Shaping a nanobody for a helical surface of RcdA

A surface that mixes charged and oily side chains sets a binder two tasks: it must cover the hydrophobic groups while leaving the charges paired or in contact with water. The HTH-type transcriptional regulator RcdA from Capillimicrobium parvum presents such a site, with leucine, isoleucine and valine lying among acids and arginines, mostly on helices. All structures and binding effects described here are computed predictions, not laboratory measurements.

Target sequence: MEQTAGPRRRRYDPARRERIAAAAIRVIARDGIDGLTHRAVAKEADVPLGSTSYHFGDMDELLRSAVELAEALNRDVLTEILERLEPERDLAAAMAGLVEELTVRQREQLMLDYELFLAARRRPNLREAARRWVDDGRALVRRFTADDITADTVSQVFEGLLVHAVVLGEPLEAARVEPLFRRALAG

Starting nanobody sequence: QVQLVESGGGLVQAGGSLRLACIASGRTSSIKSMAWFRQAPGKEREFVAAIRRSGGTTYYGESVKGRFTISRDNAKNTVYLQMNRLKPEDTAVYFCAAYEGWYDWAGDEKYAAFWGQGTQVTVSS

Here is the predicted structure of the unmutated complex.
Amino acid sequence: MEQTAGPRRRRYDPARRERIAAAAIRVIARDGIDGLTHRAVAKEADVPLGSTSYHFGDMDELLRSAVELAEALNRDVLTEILERLEPERDLAAAMAGLVEELTVRQREQLMLDYELFLAARRRPNLREAARRWVDDGRALVRRFTADDITADTVSQVFEGLLVHAVVLGEPLEAARVEPLFRRALAG
Amino acid sequence: QVQLVESGGGLVQAGGSLRLACIASGRTSSIKSMAWFRQAPGKEREFVAAIRRSGGTTYYGESVKGRFTISRDNAKNTVYLQMNRLKPEDTAVYFCAAYEGWYDWAGDEKYAAFWGQGTQVTVSS
């Protein structure tokens, strides 16, 4: 594997498992979950076909690893975006800004996330990651609200707006949706 | 539009250290990860290190693991590469790259959306 002698061959990538999982996500985005195969993923990741089988025993394990990576990246990115919007100063404005960021600037990502999320109802190996997405989102909002019911209400408004944006193909501007969050916070 | 500017290159003796910086400007909120690549004369460009903007997960090429450290300062839109125990084989032009996709693997240059102009690192014996 390691090469010397000046010319640097392509080195064995120590994060190959994540590279393959990321490629699986991209295959799903392009072809849907039904298009996910070891061959398609190996081609997308630019790795030998045997590498995907070596790191992932079957397609269910590969899919589970892809969904877990997607969940972890989603959690990190959404947290970073919301914190930039200063939710402790004005949660309604911050949540409205987050809706705009996701539906306007992150639209393709949002649609992929919903495809993965809905796929969980038919596949037990995806269900834990989907539950984690829901729980993490509610916990993030809870940090800035007075009680569980208020946090739940704000989260439901947020999720409902995103579902509508995905289904109707319509971006949502912060100014349009901010009043909904103010109502939700007012109790 | 994102612009990347590298700095910190130079001449150093074997065993020495250098710290590279890459400052991003423009629409930097679109950046999801940043990476360093290098290219020695007559060789293919090689992945060195990458870091995700959110969560800070890092990745290293095999030849630099344990010697180089990538880090970030998101407030300054800057990524650093601390290079320790440098060897003559580390001599190369070092390039900064930035990625816009949440799921783009940062060790693969084909997914890089933006590139810097590069900074020369020379390690003398």
């Amino acid at each position: 594997m390691e090469q010397t002698a000046g010319p640097r061959r392509r080195r064995y990538d120590p994060a190959r498992r994540e590279r393959i999982a990321a490629a699986a996500i991209r295959v799903i985005a392009r072809d849907g979950i039904d298009g996910l195969t070891h061959r398609a993923v190996a081609k997308e990741a630019d790795v030998p076909l045997g590498s995907t089988s070596y790191h992932f025993g079957d397609m269910d394990e590969l899919l589970r690893s892809a969904v877990e990576l997607a969940e972890a990246l989603n959690r990190d990115v959404l947290t970073e975006i919301l914190e930039r919007l200063e939710p402790e100063r004005d949660l309604a404005a911050a949540m409205a800004g987050l809706v705009e960021e996701l539906t306007v600037r992150q639209r393709e990502q949002l649609m992929l996330d919903y495809e993965l999320f809905l796929a969980a109802r038919r596949r037990p190996n995806l269900r834990e990651a989907a539950r984690r997405w829901v729980d993490d989102g509610r916990a993030l909002v809870r940090r800035f609200t007075a009680d569980d019911i208020t946090a739940d209400t704000v989260s439901q408004v947020f999720e409902g707006l995103l579902v509508h944006a995905v289904v109707l193909g319509e971006p949502l501007e912060a100014a349009r949706v901010e009043p909904l969050f103010r109502r939700a916070l007012a109790g | 539009q994102v612009q990347l500017v590298e700095s910190g290159g130079g001449l150093v003796q074997a065993g020495g250290s250098l710290r590279l910086a890459c400052i991003a400007s423009g629409r930097t909120s679109s950046i999801k990860s940043m990476a360093w690549f290098r290219q020695a004369p007559g060789k293919e460009r090689e992945f060195v290190a990458a870091i995700r903007r959110s969560g800070g997960t890092t990745y290293y090429g095999e030849s630099v693991k344990g010697r180089f450290t990538i880090s970030r300062d998101n407030a300054k839109n800057t990524v650093y590469l601390q290079m320790n125990r440098l060897k003559p084989e580390d001599t190369a032009v070092y390039f900064c790259a930035a990625y816009e996709g949440w799921y783009d693997w940062a060790g693969d240059e084909k997914y890089a959306a933006f590139w810097g102009q590069g900074t020369q690192v020379t390690v003398s014996s």

Residues are numbered sequentially along each chain, without an antibody numbering scheme. Each variant is made from, and compared with, the best design so far, called the parent.

The first variant changes binder arginine 53 to glycine and tyrosine 103 to aspartate, and the modelled interaction gets much weaker. In the parent, Arg53 in the CDR2 loop forms a salt bridge with target Glu80. Tyr103 in CDR3 lies against target Ile25, Ala70, Leu73 and Leu112 and hydrogen-bonds to Gln109 and Asp113. The variant cannot be placed reliably on the target. A carboxylate probably suits those oily neighbours poorly, although either replacement could be responsible.

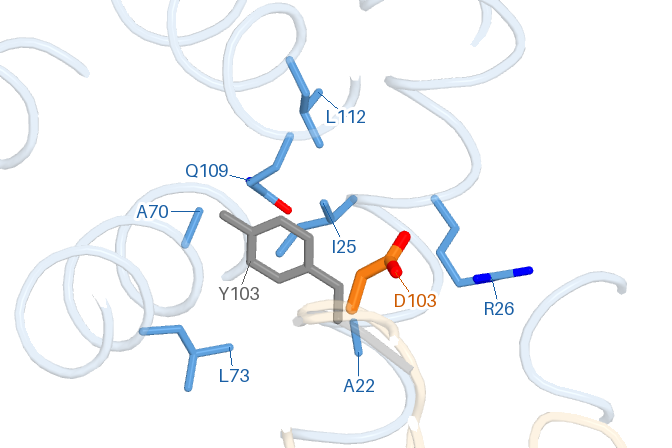
Tyrosine 103 to aspartate, laid onto the parent's pose near target Ile25, Leu73 and Leu112, with the old side chain gray, the new one orange and target residues blue. Each close-up shows one of several predicted models, with close polar atoms joined by dashes; the text follows the consensus of the predictions, so the two can differ.

Changing lysine 32 to threonine and tyrosine 103 to lysine is expected to hurt severely. Binder Lys32 only grazes target Gln106, so suspicion falls mainly on the loss of the well-packed tyrosine ring. With two replacements and no dependable model of the complex, that remains an inference.

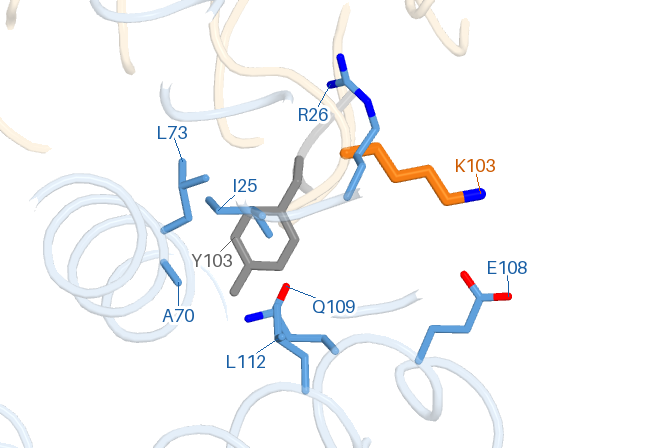
Tyrosine 103 to lysine, with target Ile25, Ala70, Leu73 and Leu112.

With tryptophan 105 to glutamate, the modelled interaction gets weaker. The binder's indole rests on target Ala15 and Arg19, whereas the glutamate variant has no clear binding arrangement. An acid might seem a natural partner for arginine, but the result suggests that a broad ring is more useful here. The starting design remains the parent.

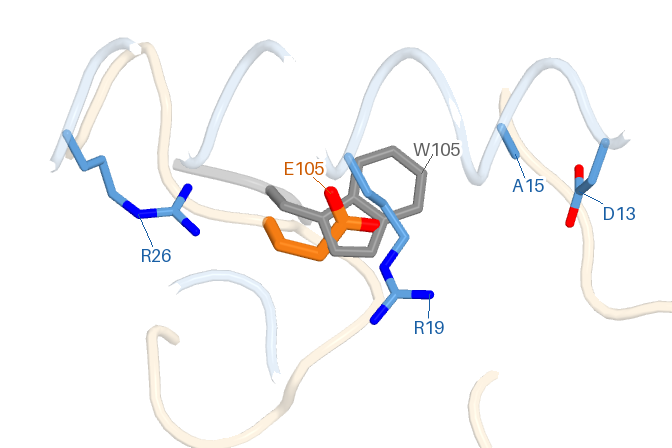
Tryptophan 105 to glutamate, near target Ala15 and Arg19.

Changing serine 54 to alanine and lysine 110 to arginine is expected to help. Binder Ala54 touches target Asp76, Val77 and Glu80, as the serine does. Lys110 hardly reaches target Glu44, but Arg110 forms a salt bridge with target Asp46 and hydrogen-bonds to the backbone of Ala45, despite approaching the like charge of Arg19. The binder also shifts, bringing its Trp105 against target Glu18. The arginine's new bonds are a plausible source of the gain, though neither replacement is tested alone. Both are carried forward.

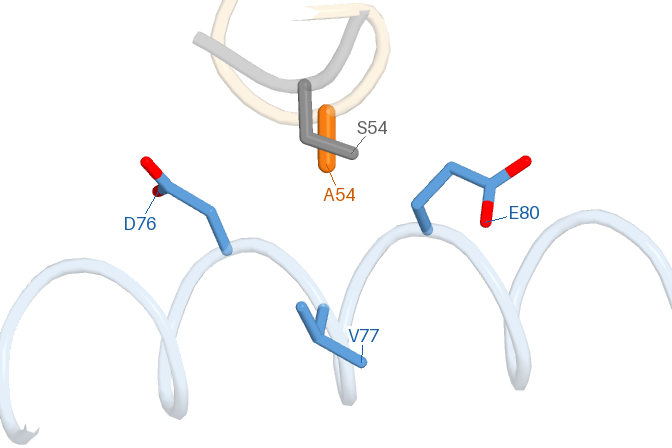
Serine 54 to alanine, beside target Asp76, Val77 and Glu80.

Arginine 52 to lysine leaves the modelled interaction about the same. In this parent, binder Arg52 leans on target Leu73, while the lysine instead forms a salt bridge with target Glu18. One contact appears to compensate for the other, and the parent keeps its arginine.

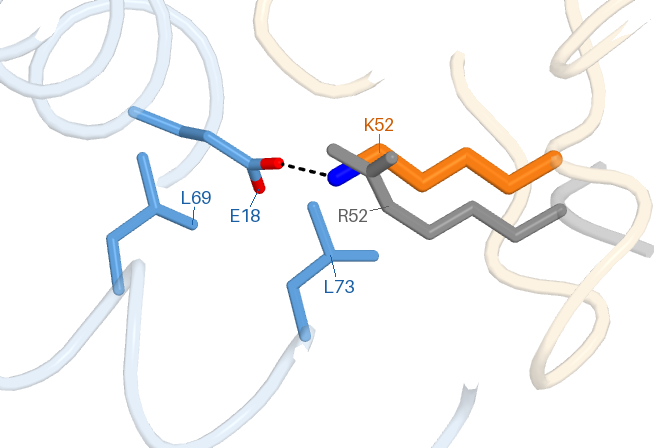
Arginine 52 to lysine, with target Glu18, Leu69 and Leu73.

With lysine 32 to tyrosine, the modelled interaction gets stronger. This CDR1 position goes from brushing target Gln106 to resting against target Val77, a hydrophobic side chain that probably suits a ring better than a charged amine. The binder settles differently too: its Arg52 regains a salt bridge with target Glu18, and its Arg53 and Tyr103 add packing against target Glu80 and Asp113, respectively. A backbone hydrogen bond from Tyr103 to target Arg26 is lost. This variant becomes the parent.

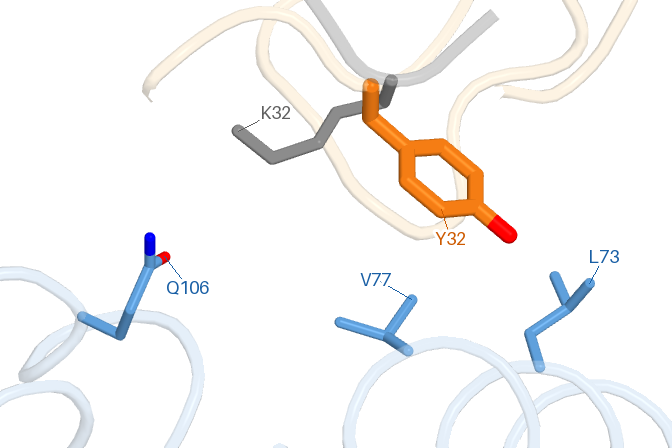
Lysine 32 to tyrosine, with target Leu73, Val77 and Gln106.

Pairing arginine 53 to isoleucine with glycine 55 to tyrosine makes the modelled interaction far weaker. The first replacement removes the binder's salt bridge to target Glu80, and the second puts a large ring where glycine only skims target Asp76. No trustworthy structure emerges, so lost charge pairing, crowding and loop strain all remain possible causes.

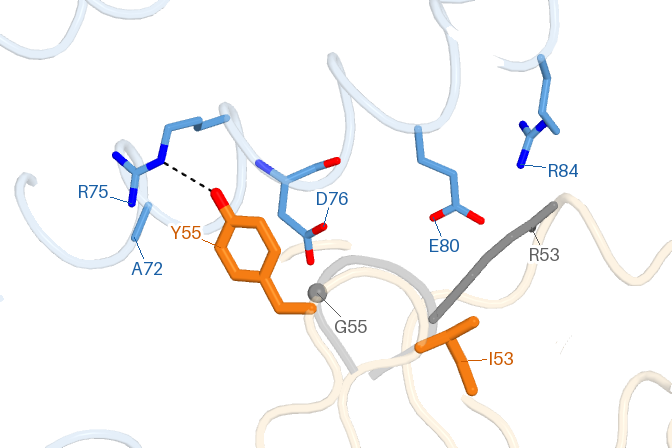
Glycine 55 to tyrosine and arginine 53 to isoleucine, near target Asp76, Glu80 and Arg84.

Tyrosine 59 to arginine, together with aspartate 108 to asparagine, is expected to hurt greatly. Binder Tyr59 both lies against target Glu18 and hydrogen-bonds to it, while Asp108 has only marginal contact with target Glu44. The variant's position on the target is uncertain, but losing the tyrosine is the likelier cause, even though arginine could in principle pair with Glu18.

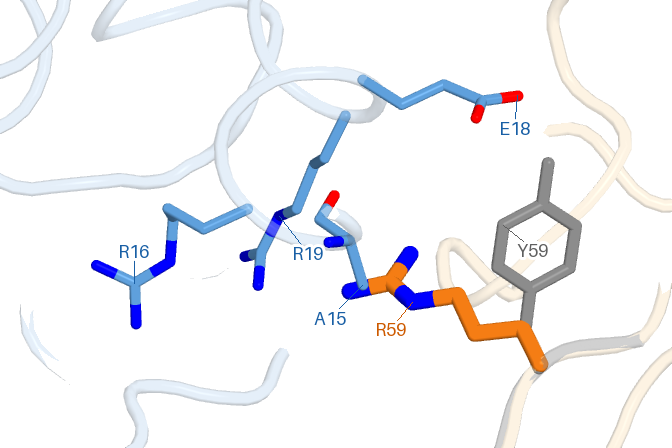
Tyrosine 59 to arginine, laid onto the parent's pose near target Arg16, Glu18 and Arg19.

Tyrosine 59 to aspartate, made alone, weakens the modelled interaction sharply and again leaves no reliable complex. It removes the binder's ring and would place a negative charge near target Glu18. Since variants with either charge at this position fare badly, tyrosine's combination of packing and hydrogen bonding is probably what matters.

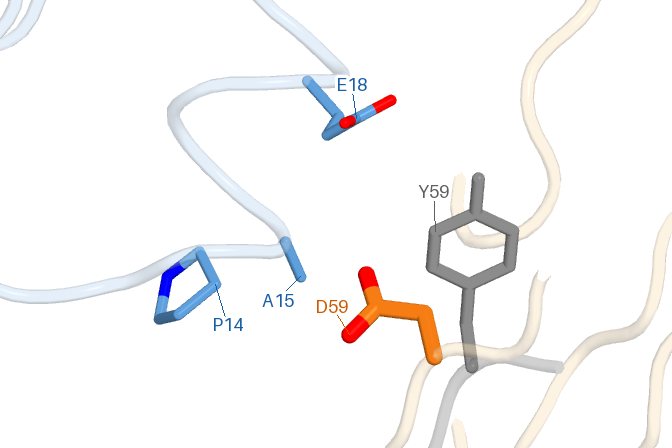
Tyrosine 59 to aspartate, with target Pro14, Ala15 and Glu18.

Tryptophan 105 to tyrosine is expected to help. Both rings lie against target Glu18 and Arg19, and the only other change brings binder Arg110 near the like charge of target Arg19, so the contacts do not explain the gain. Taken with the glutamate variant, the result suggests that this position favors an aromatic ring without needing the bulk of an indole. Tyr105 joins the parent.

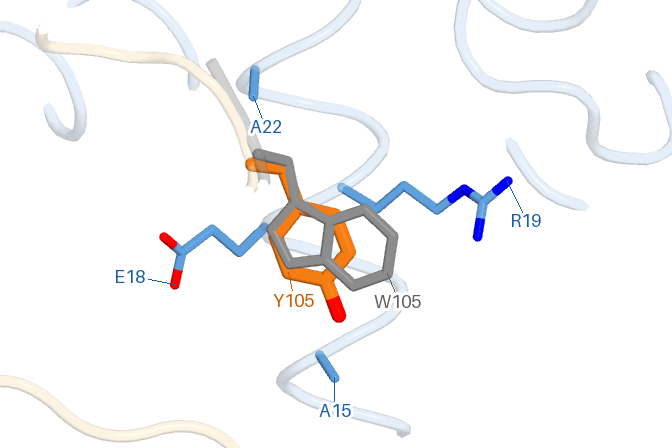
Tryptophan 105 to tyrosine, with target Ala15, Glu18, Arg19 and Ala22.

With tryptophan 102 to tyrosine, the modelled interaction gets weaker. Binder Trp102 spans target Val77, Leu78, Leu102, Gln106 and Gln109 and hydrogen-bonds to Gln106. Tyrosine keeps Val77 and Gln109 and bonds to target Asp113, but gives up the leucines and Gln106. Next door, binder Tyr103 loses its packing against Gln109. The new polar contact apparently fails to repay this rearrangement, and the replacement is dropped.

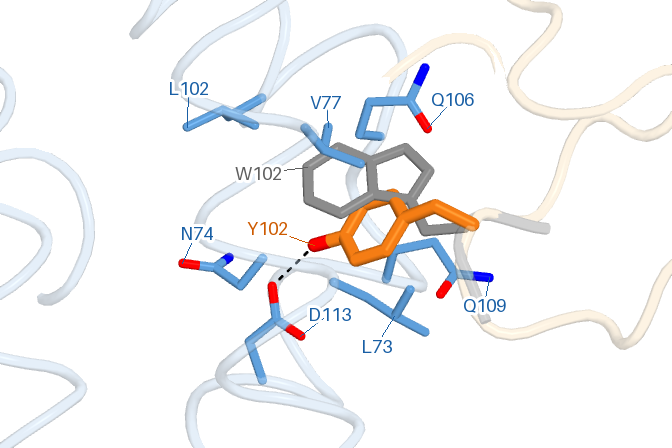
Tryptophan 102 to tyrosine, among target Val77, Leu102, Gln106, Gln109 and Asp113.

Changing tyrosine 32 to lysine and tyrosine 111 to glutamine is expected to hurt a great deal. In the parent, binder Tyr32 touches target Val77 and hydrogen-bonds to Gln106, while Tyr111 rests on target Arg26 and hydrogen-bonds to Glu44. Both new side chains make only glancing contact, and a salt bridge between binder Asp104 and target Arg26 disappears. Undoing the earlier gain at position 32 probably contributes, but this pair cannot reveal the share of position 111.

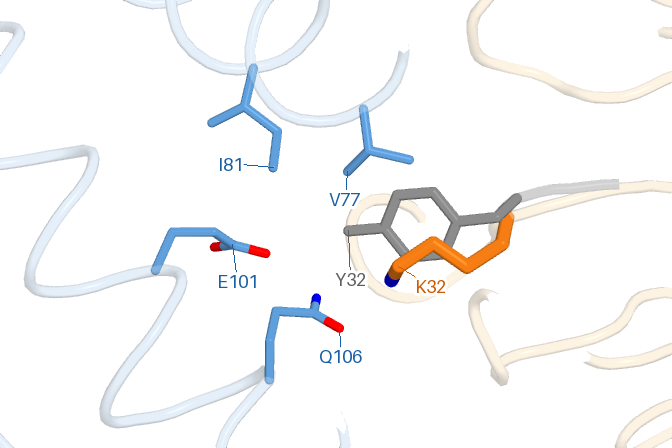
Tyrosine 32 to lysine, near target Val77 and Gln106.

Combining glycine 55 to asparagine with tyrosine 103 to tryptophan leaves the modelled interaction much weaker. Binder Asn55 gains a hydrogen bond to target Asp76. Trp103 keeps the tyrosine's neighbours but trades the hydrogen bond with target Asp113 for one with the backbone of Ala70, and binder Trp102 exchanges target Leu78 for Asn74. These contacts do not readily explain so large a loss. The missing bond to Asp113, a tight fit for the indole or a need for glycine in CDR2 could each play a part.

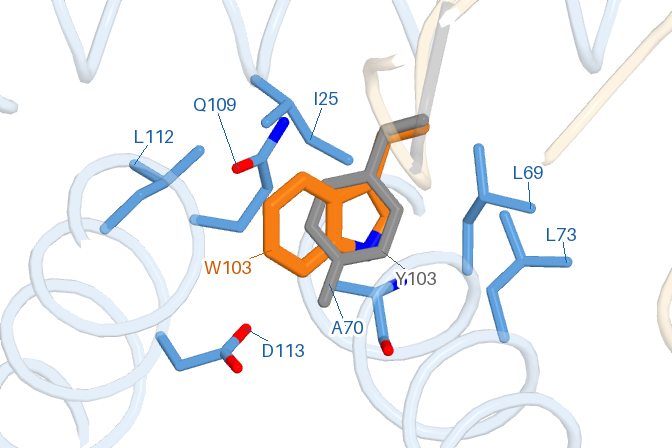
Tyrosine 103 to tryptophan, among target Ile25, Ala70, Leu73, Leu112 and Asp113.

Combining tryptophan 102 to leucine with tyrosine 111 to glutamine makes the modelled interaction stronger. The binder shifts, and its Leu102 sits against target Leu73, Asn74 and Gln109, while Gln111 scarcely meets target Arg26. Binder Tyr103 gains a hydrogen bond to target Asn74 and recovers its backbone bond to Arg26. The binder's own Asn74, in the framework, bonds to target Glu80. In exchange, the salt bridges from binder Arg53 and Asp104 are lost, and binder Arg110 no longer sits near the like charge of target Arg19. Compact, nonpolar leucine may let the loop seat in a way that neither aromatic ring allows, although its effect is not isolated. Both replacements pass into the parent.

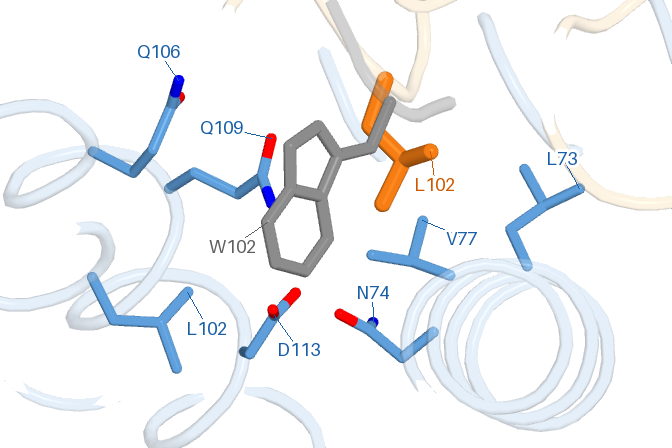
Tryptophan 102 to leucine, among target Leu73, Asn74, Val77 and Gln109.

Tyrosine 99 to glutamine, together with alanine 112 to valine, is expected to hurt. Neither binder position has a lasting contact with the target before or after the change. Elsewhere, binder Tyr103 gains a hydrogen bond to target Gln109, but Tyr32 leaves target Gln106 and the framework bond to target Glu80 is lost. The effect is presumably indirect, perhaps through the shape of CDR3.

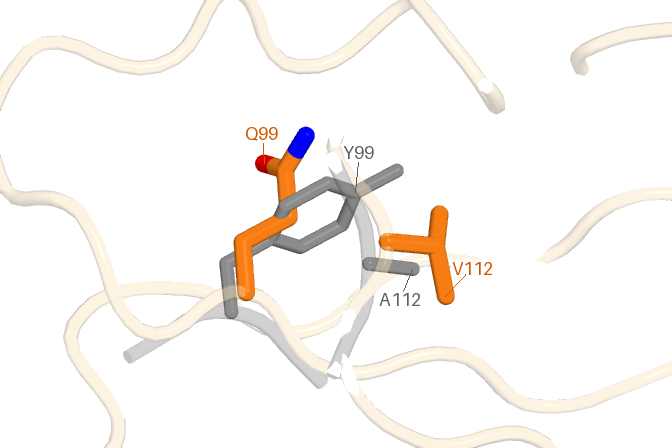
Tyrosine 99 to glutamine and alanine 112 to valine, with no target residue close enough to draw.

Alanine 112 to valine, made alone, leaves predicted binding essentially unchanged. The valine makes no steady contact with the target. As the binder shifts, its Tyr32, Ala54 and Leu102 gain contacts with target Gln106, Glu80 and Val77, respectively, while the framework bond to Glu80 is again lost. This points to the replacement of Tyr99 as the likely liability in the preceding pair. The parent is retained.

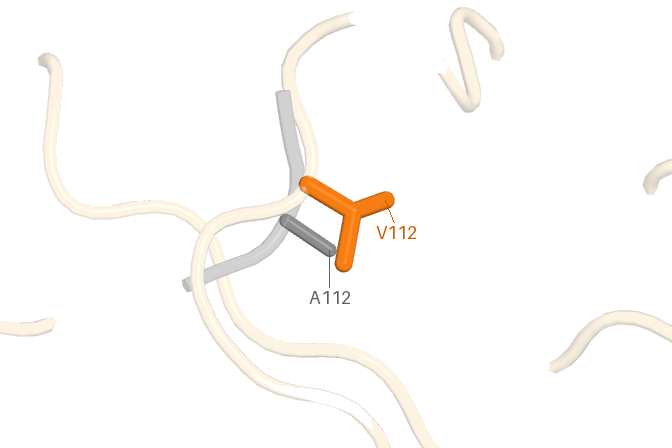
Alanine 112 to valine, with no target residue close enough to draw.

The best design overall carries Tyr32, Ala54, Leu102, Tyr105, Arg110 and Gln111. Its modelled interaction is far stronger than that of the starting nanobody, and its interface is predicted with confidence.

Final nanobody sequence: QVQLVESGGGLVQAGGSLRLACIASGRTSSIYSMAWFRQAPGKEREFVAAIRRAGGTTYYGESVKGRFTISRDNAKNTVYLQMNRLKPEDTAVYFCAAYEGLYDYAGDERQAAFWGQGTQVTVSS

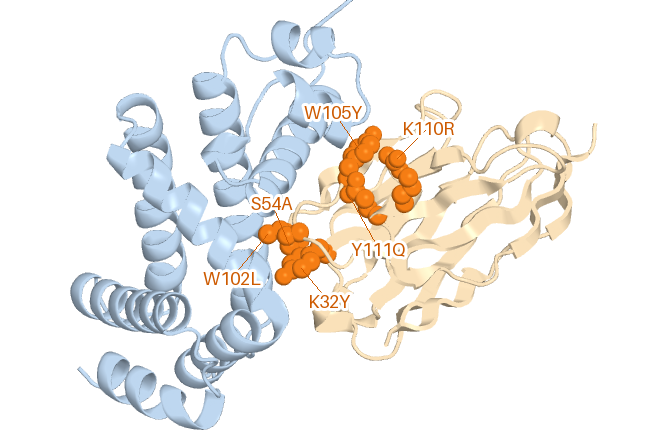
The whole final complex, with the target pale blue, the binder pale orange and the side chains that differ from the start as orange spheres.

The predictions favor a binder built around Tyr103, whose ring covers target Ile25, Ala70, Leu73 and Leu112 while the residue hydrogen-bonds to target Asn74 and Asp113. Beside it, position 102 does better with tryptophan than with tyrosine, and better still with leucine when Gln111 accompanies it. Tyrosines are also favored at binder position 32, against target Val77 and Gln106, at position 59, against Glu18, and at position 105, against Arg19. Binder position 52 accepts arginine or lysine near target Glu18. Ala54 and Arg110 are favored as a pair, though only the alanine remains among the main contacts of the final design.

The predictions disfavor charged side chains in place of the rings at binder positions 59, 103 and 105, even where an opposite charge lies nearby. On the less certain evidence of paired replacements, they also argue against enlarging Tyr103 or Gly55 and against removing Arg53 or Tyr99. For all its charges, this site is modelled as binding best to rings and hydrophobic side chains supported by well-placed hydrogen bonds.